# Fitting a nanobody to Lepil_2774

A phenylalanine sits one residue from the end of the target chain, beside a largely helical surface of methionines and charged side chains. The target is the nucleoid-associated protein Lepil_2774 from Leptonema illini, and the binder is a nanobody. Every structure and binding outcome here comes from computer prediction, not measurement.

Target: MSDMMKNLGNLKQQMGQLKETVEKITAEADAGGGMVKAVANGEGRLISLKLDPKLMNEKDREMAEDLIVTAINKAADKARKQAEKEMKSLMGIPGMDKLFR

Starting binder: QVQLQESGGGLVQPGGSLRLSCAASGFTFSYVIMGWFRQAPGKEREFVAASNWSGSSTNYADSVKGRFTISTDNAKNTVYLQMNSLNSGDTAVYYCAALVLDFGSSNGNAGFVYWGQGTQVTVSS

A model of the two together, with the target as the first chain:
């Protein structure tokens, strides 16, 4: 009884710690040979975006937009992959099957 | 909205094999643990196997270790359960389940569990 309750409490604590870890995970990606750099976190939130000043003109607007989308999506994918590695620990916790209840 | 559809169940002889599939949809951005559970008549639903979405970490019930393999195909949003060396004790309705972690909500909604409708597996001689 108390061991079961401790295991459930431990799972909640570890999920909370995992959430905090995932939020702190960041990844950087670039597009256009570095002309656009994006940083996203493990929740997929965009943290920063930096543009090469060469993109700051009217003729390059469509290209800049494409590079921005590419960099953001790449950064988010990288951060997600890193966060997935941290979530591997949940699979080994005793009683993890109880999370489905 | 998350939806899970199982398929691949059926009638099989002892020692035979089946592969169950679970098509998952409705995930936008989330960390998901996929699971297979089963329920025989008159018994409580029991855990069979679980995998993270990437397939890099898995967990199995002792009764199926070495015989069952959970795997994922992220491109198809599908989770599989390969069942080998089946015996009569494996007869049950098999359910796909998803634990979807919601990092953007309150503690009361830290994770959501979704279930499929189940697929029957019958092992008979």
């Amino acid at each position: 009884m108390s061991d079961m309750m401790k295991n459930l409490g431990n799972l909640k604590q570890q999920m909370g710690q995992l959430k905090e870890t995932v939020e702190k995970i960041t990844a950087e990606a670039d597009a256009g040979g570095g002309m656009v750099k994006a940083v996203a976190n493990g929740e997929g939130r965009l943290i920063s975006l930096k543009l090469d000043p060469k993109l700051m003109n009217e003729k390059d607007r469509e290209m800049a937009e494409d590079l921005i989308v590419t960099a953001i999506n790449k950064a988010a994918d990288k951060a997600r992959k890193q966060a997935e590695k941290e979530m591997k620990s949940l699979m080994g916790i005793p009683g993890m099957d109880k999370l489905f209840r | 909205q998350v939806q899970l559809q199982e398929s691949g169940g059926g009638l099989v002889q002892p020692g035979g094999s089946l592969r169950l599939s679970c098509a998952a949809s409705g995930f936008t951005f989330s960390y998901v643990i996929m699971g297979w559970f089963r329920q025989a008549p008159g018994k409580e639903r029991e855990f069979v196997a679980a995998s993270n979405w990437s397939g890099s970490s898995t967990n199995y019930a002792d009764s199926v270790k070495g015989r069952f393999t959970i795997s994922t195909d992220n491109a198809k949003n599908t989770v599989y359960l390969q069942m080998n060396s089946l015996n009569s004790g494996d007869t049950a309705v098999y359910y796909c389940a998803a634990l979807v972690l919601d990092f953007g909500s309150s503690n009361g909604n830290a994770g959501f569990v979704y279930w499929g409708q189940g697929t029957q597996v019958t092992v008979s001689s």

Numbering runs sequentially along each chain and follows no antibody scheme. Each round mutates the binder and is compared with the best design so far.

## Round 1: Ser30 to Gln, Asn52 to Leu

Ser30 in CDR1 has no steady contact, and Asn52 in CDR2 grazes target Lys88 and Met91. What should these mutations do to binding strength?

Result: They are predicted to strengthen it, and both are kept. Gln30 finds no steady partner, while Leu52 packs against target Met87, Lys88 and Met91. A nonpolar side chain plausibly suits those methionines, though neither mutation is tested alone.

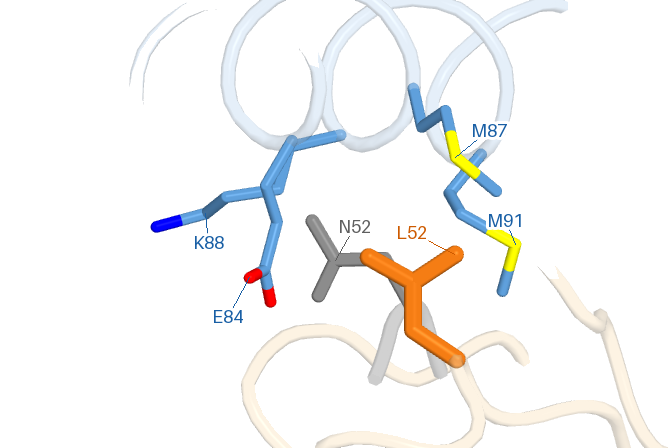
Asn52 to Leu beside target Met87, Lys88 and Met91, with the old side chain gray, the new one orange and the target blue. These views use one predicted model apiece and draw its polar contacts as dashes; some don't hold up in repeat predictions, and the text doesn't count them.

## Round 2: Phe103 to Trp

Phe103 in CDR3 rests on target Leu18, Lys19, Val22 and Glu43. Does tryptophan make the association less stable?

Result: Yes, predicted stability falls. Trp103 keeps those partners and makes a backbone hydrogen bond to target Lys19, while binder Ser105 loses one. The larger ring may disturb the loop.

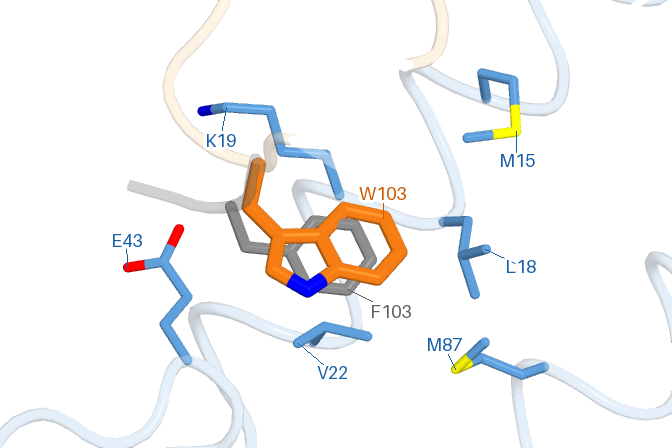
Phe103 to Trp among target Leu18, Lys19, Val22 and Glu43.

## Round 3: Ala50 to Gly, Ser51 to Met

In CDR2, Ala50 packs on target Met96 and Ser51 brushes Met91. Your verdict?

Result: Detrimental, the prediction says. Both new residues merely skim target Met91, and binder Ser56 loses its hydrogen bond to target Glu84. Removing alanine's methyl group may loosen the fit.

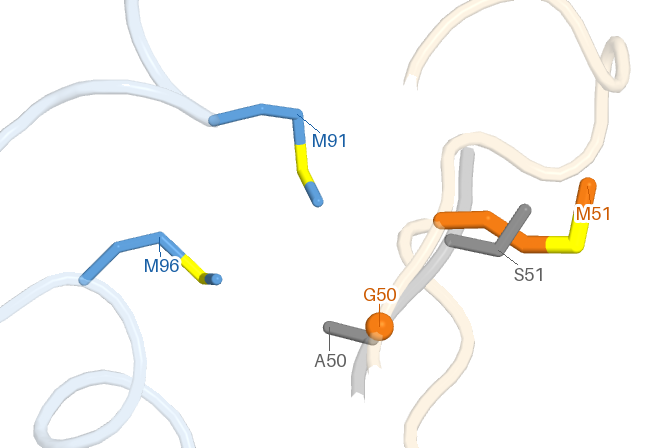
Ala50 to Gly and Ser51 to Met near target Met91 and Met96.

## Round 4: Leu52 to Tyr, Phe103 to Tyr

Leu52 lies against target Met87, Lys88 and Met91, and Phe103 against the patch around Val22. How do two tyrosines alter recognition?

Result: Predicted recognition worsens sharply. No reliable binding arrangement emerges, so contacts cannot tell us which tyrosine matters.

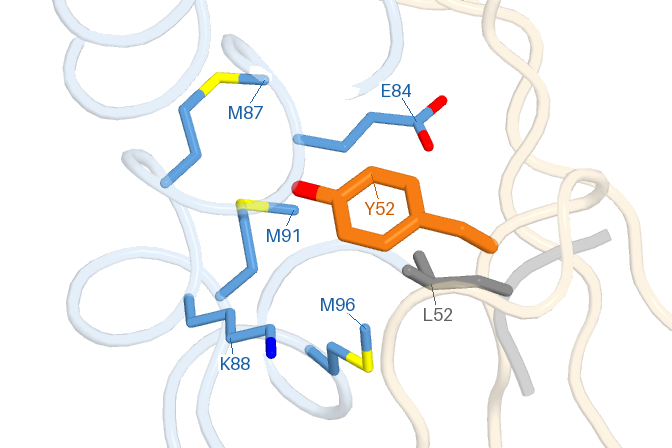
Leu52 to Tyr with target Met87, Lys88 and Met91.

## Round 5: Leu52 to Asn, Leu101 to Asp

Leu52 and CDR3's Leu101 both touch target Met87, and Leu101 also reaches Met15. What would you expect for binding strength?

Result: Much weaker binding is predicted, and the binder's placement becomes uncertain. Polar groups are probably poor replacements for leucines against methionine.

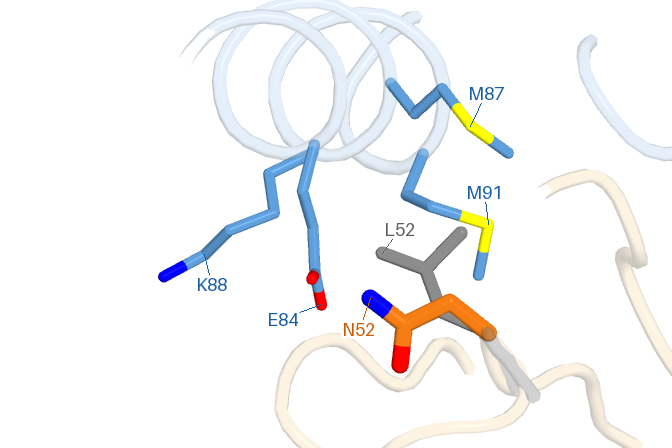
Leu52 to Asn, overlaid on the earlier design's pose, near target Met87, Lys88 and Met91.

## Round 6: Ser56 to Arg, Asn59 to Ser

In CDR2, Ser56 hydrogen-bonds to target Glu84, and Asn59 to the backbone of Met91. Is the mutated complex less stable?

Result: Yes, as modelled. Ser59 preserves the backbone bond. Arg56 forms a salt bridge with target Glu84 but also approaches Lys81, whose like charge may offset the gain.

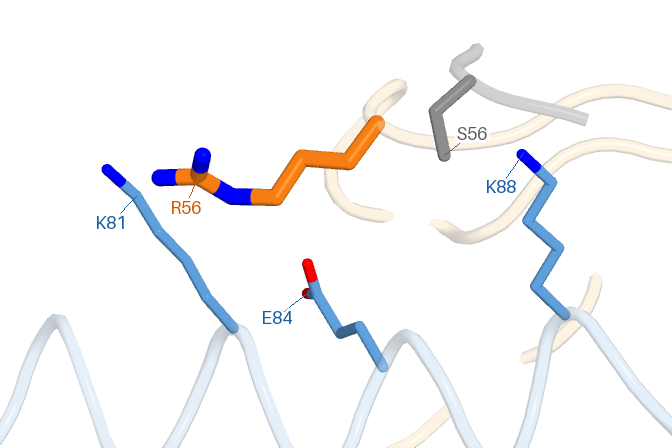
Ser56 to Arg beside target Lys81, Glu84 and Lys88.

## Round 7: Leu52 to Asn, Ser57 to Ile

Leu52 and its CDR2 neighbour Ser57 both pack on target Lys88 and Met91, with Leu52 also covering Met87. What is the verdict?

Result: Strongly detrimental in the prediction, with no dependable pose. Losing leucine may contribute, but the starting binder docks with Asn52, so Ile57 is suspect too.

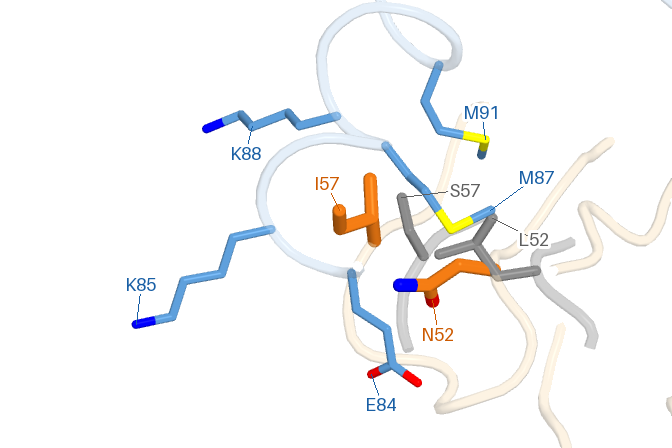
Ser57 to Ile and Leu52 to Asn near target Met87, Lys88 and Met91.

## Round 8: Ile33 to Leu, Val113 to Leu

Ile33 in CDR1 touches target Met91 and Phe100, and Val113 in CDR3 meets the same ring. What happens to recognition?

Result: It is predicted to become far worse, with no trustworthy docking. Both mutations keep the chemistry nonpolar, so shape may be the difficulty.

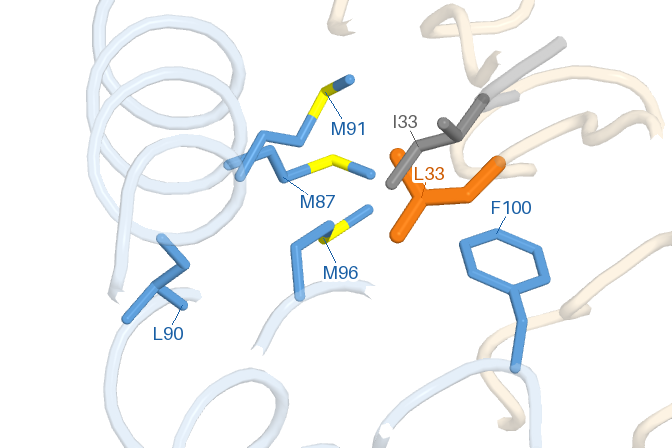
Ile33 to Leu beside target Leu90, Met91 and Phe100.

## Round 9: Leu101 to Ile, Ala110 to Pro

In CDR3, Leu101 contacts target Met15 and Met87, and Ala110 contacts Met15. Do you expect binding strength to change?

Result: Predicted binding strengthens, and both mutations carry forward. Ile101 retains only target Met87, Pro110 spans target Met15 and Leu99, and binder Asn109 gains a backbone hydrogen bond to target Lys19. Proline may steady the loop, but the credit belongs to the pair.

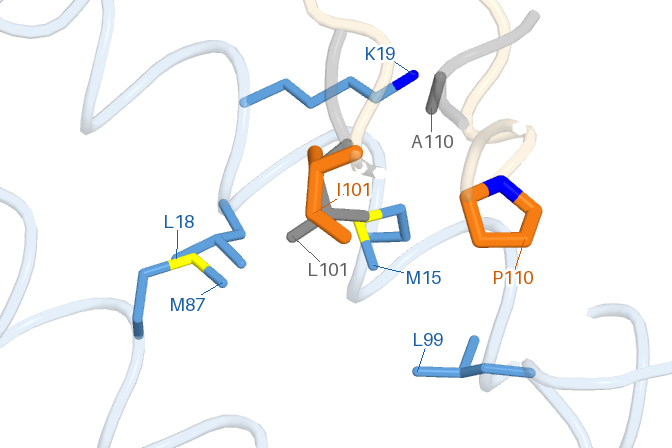
Leu101 to Ile and Ala110 to Pro with target Met15, Met87 and Leu99.

## Round 10: Tyr31 to Trp

Tyr31 in CDR1 packs on target Arg80, Ala83 and Met87 and hydrogen-bonds to the Gly42 backbone. Does tryptophan destabilise the association?

Result: No, the modelled association becomes more stable, and Trp31 stays. It keeps those contacts and adds target Glu84, suggesting that the broader ring covers this helix better. Binder Ser105 also gains a hydrogen bond to target Lys19.

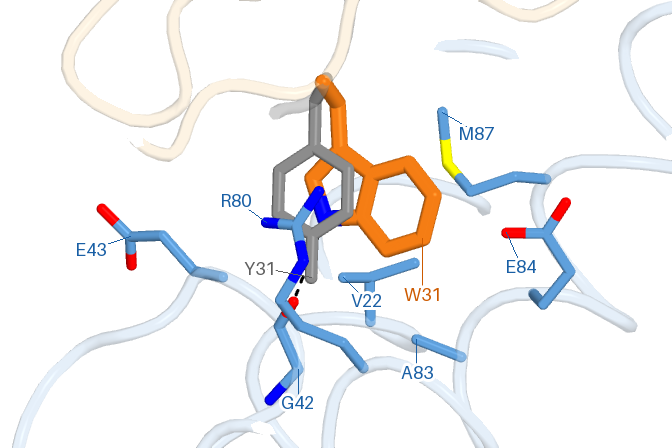
Tyr31 to Trp against target Gly42, Arg80, Ala83, Glu84 and Met87.

## Round 11: Ser105 to Asp, Val113 to Thr

In CDR3, Ser105 hydrogen-bonds to target Lys19, and Val113 leans on Phe100. How would you judge this pair?

Result: About neutral in the prediction, so it is not adopted. Asp105 forms a salt bridge with target Lys19, while Thr113 keeps Phe100 and bonds to the Arg101 backbone. The new polar contacts may only repay the cost of shedding water.

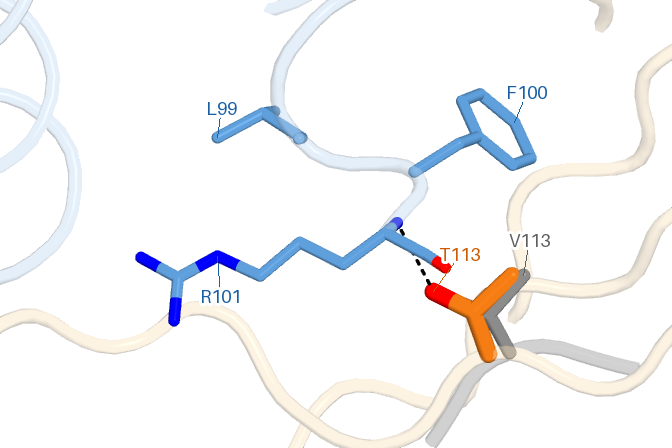
Val113 to Thr near target Leu99, Phe100 and Arg101.

## Round 12: Asn107 to Asp

Asn107 in CDR3 lightly touches target Gly16 and Gln17. How does a negative charge affect recognition?

Result: Predicted recognition is essentially unchanged, and Asn107 remains. Asp107 has no steady partner, as might be expected at the edge of an interface.

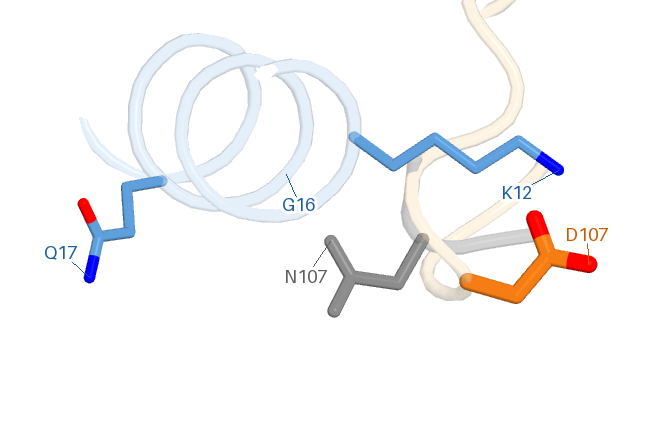
Asn107 to Asp near target Lys12, Gly16 and Gln17.

## Round 13: Leu52 to Phe, Ser56 to Arg

Leu52 covers target Met87, Lys88 and Met91, while Ser56 bonds to Glu84. Will binding strengthen, weaken or hold?

Result: It is predicted to weaken greatly. Phe52 keeps the methionines but loses target Lys88, and Arg56 again pairs with Glu84. The rigid ring may fit poorly, although Arg56 also appears in round 6's setback.

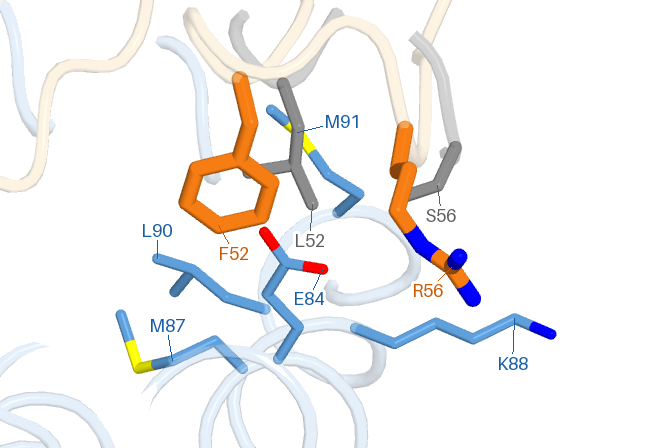
Leu52 to Phe and Ser56 to Arg beside target Glu84, Met87, Lys88 and Met91.

## Round 14: Ile33 to Leu, Ala98 to Ser

Ile33 packs on target Leu90, Met91 and Phe100, a ring that Ala98 in CDR3 just reaches. Does the complex lose stability?

Result: No, computed stability is about the same, and neither mutation is kept. Leu33 gives up target Phe100, while Ser98 still grazes it. This tolerance casts suspicion on Leu113 in round 8, though the surrounding binder has since changed.

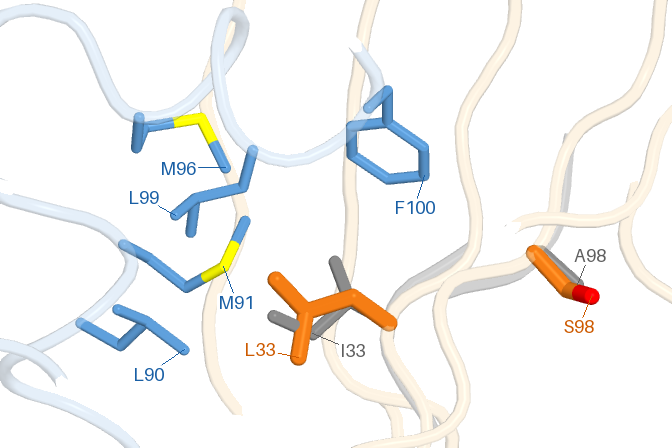
Ile33 to Leu and Ala98 to Ser with target Leu90, Met91 and Phe100.

## Round 15: Ile33 to Trp, Phe103 to Val

Ile33 sits against target Leu90, Met91 and Phe100, and Phe103 against Lys19, Val22, Glu23 and Glu43. Your verdict?

Result: Severely detrimental, by prediction, and no convincing pose is found. Tryptophan may crowd one patch while valine underfills the other.

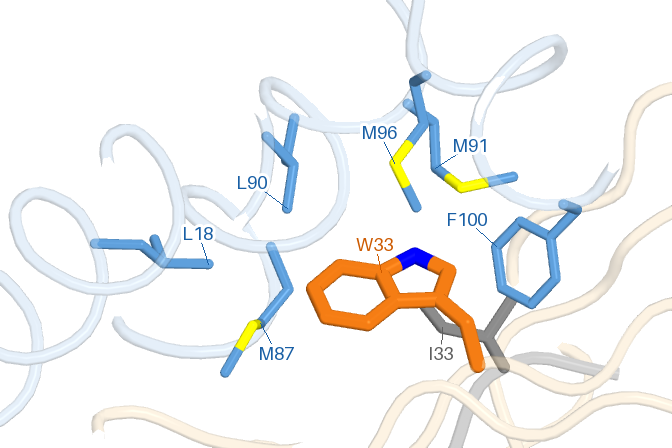
Ile33 to Trp among target Leu90, Met91, Met96 and Phe100.

## Round 16: Trp31 to Tyr, Asn109 to Asp

Trp31 bonds to target Gly42 and covers Arg80, Ala83, Glu84 and Met87, while the backbone of CDR3's Asn109 bonds to Lys19. How does recognition respond?

Result: Predicted recognition worsens. Asp109 keeps the backbone bond, but Tyr31 loses target Glu84. Round 10 suggests that the smaller ring is at least partly responsible.

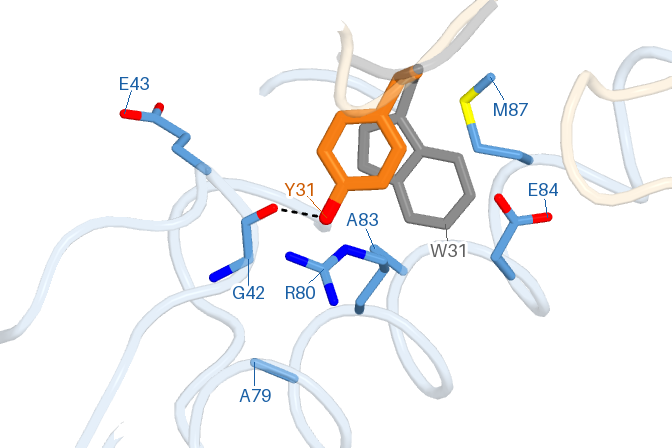
Trp31 to Tyr beside target Gly42, Arg80, Ala83, Glu84 and Met87.

## What this target wants

The best design comes from round 10 and carries Gln30, Trp31, Leu52, Ile101 and Pro110. It is predicted to bind far better than the start, with moderate confidence in the interface.

Final binder: QVQLQESGGGLVQPGGSLRLSCAASGFTFQWVIMGWFRQAPGKEREFVAASLWSGSSTNYADSVKGRFTISTDNAKNTVYLQMNSLNSGDTAVYYCAALVIDFGSSNGNPGFVYWGQGTQVTVSS

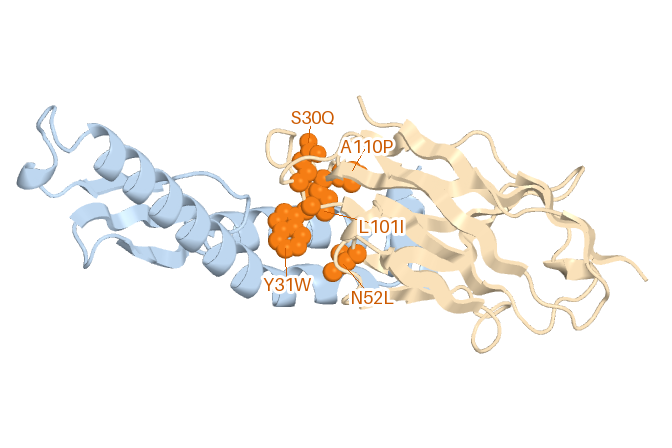
The final complex, with the target pale blue, the binder pale orange and the mutated side chains as orange spheres.

The predictions favor nonpolar side chains of well-matched size. Binder Trp31, the only gain isolated by a single mutation, covers the helix around target Ala83. Leu52 suits target Met87 and Met91, Phe103 fits beside target Val22, and Ile101 and Pro110 meet target Met15. Binder Ile33, Phe37, Ala97, Leu99 and Val113 surround target Phe100.

Small polar groups complete the modelled interface: binder Ser54 and Ser56 bond to target Glu84, Asn59 to the Met91 backbone, and CDR3 to Lys19.

The predictions argue against tryptophan at binder position 103 and, less directly because the mutations come in pairs, against aromatic or polar residues at 52, arginine at 56, aspartate at 101 and much more bulk at 33. No variant with an added salt bridge improves predicted binding.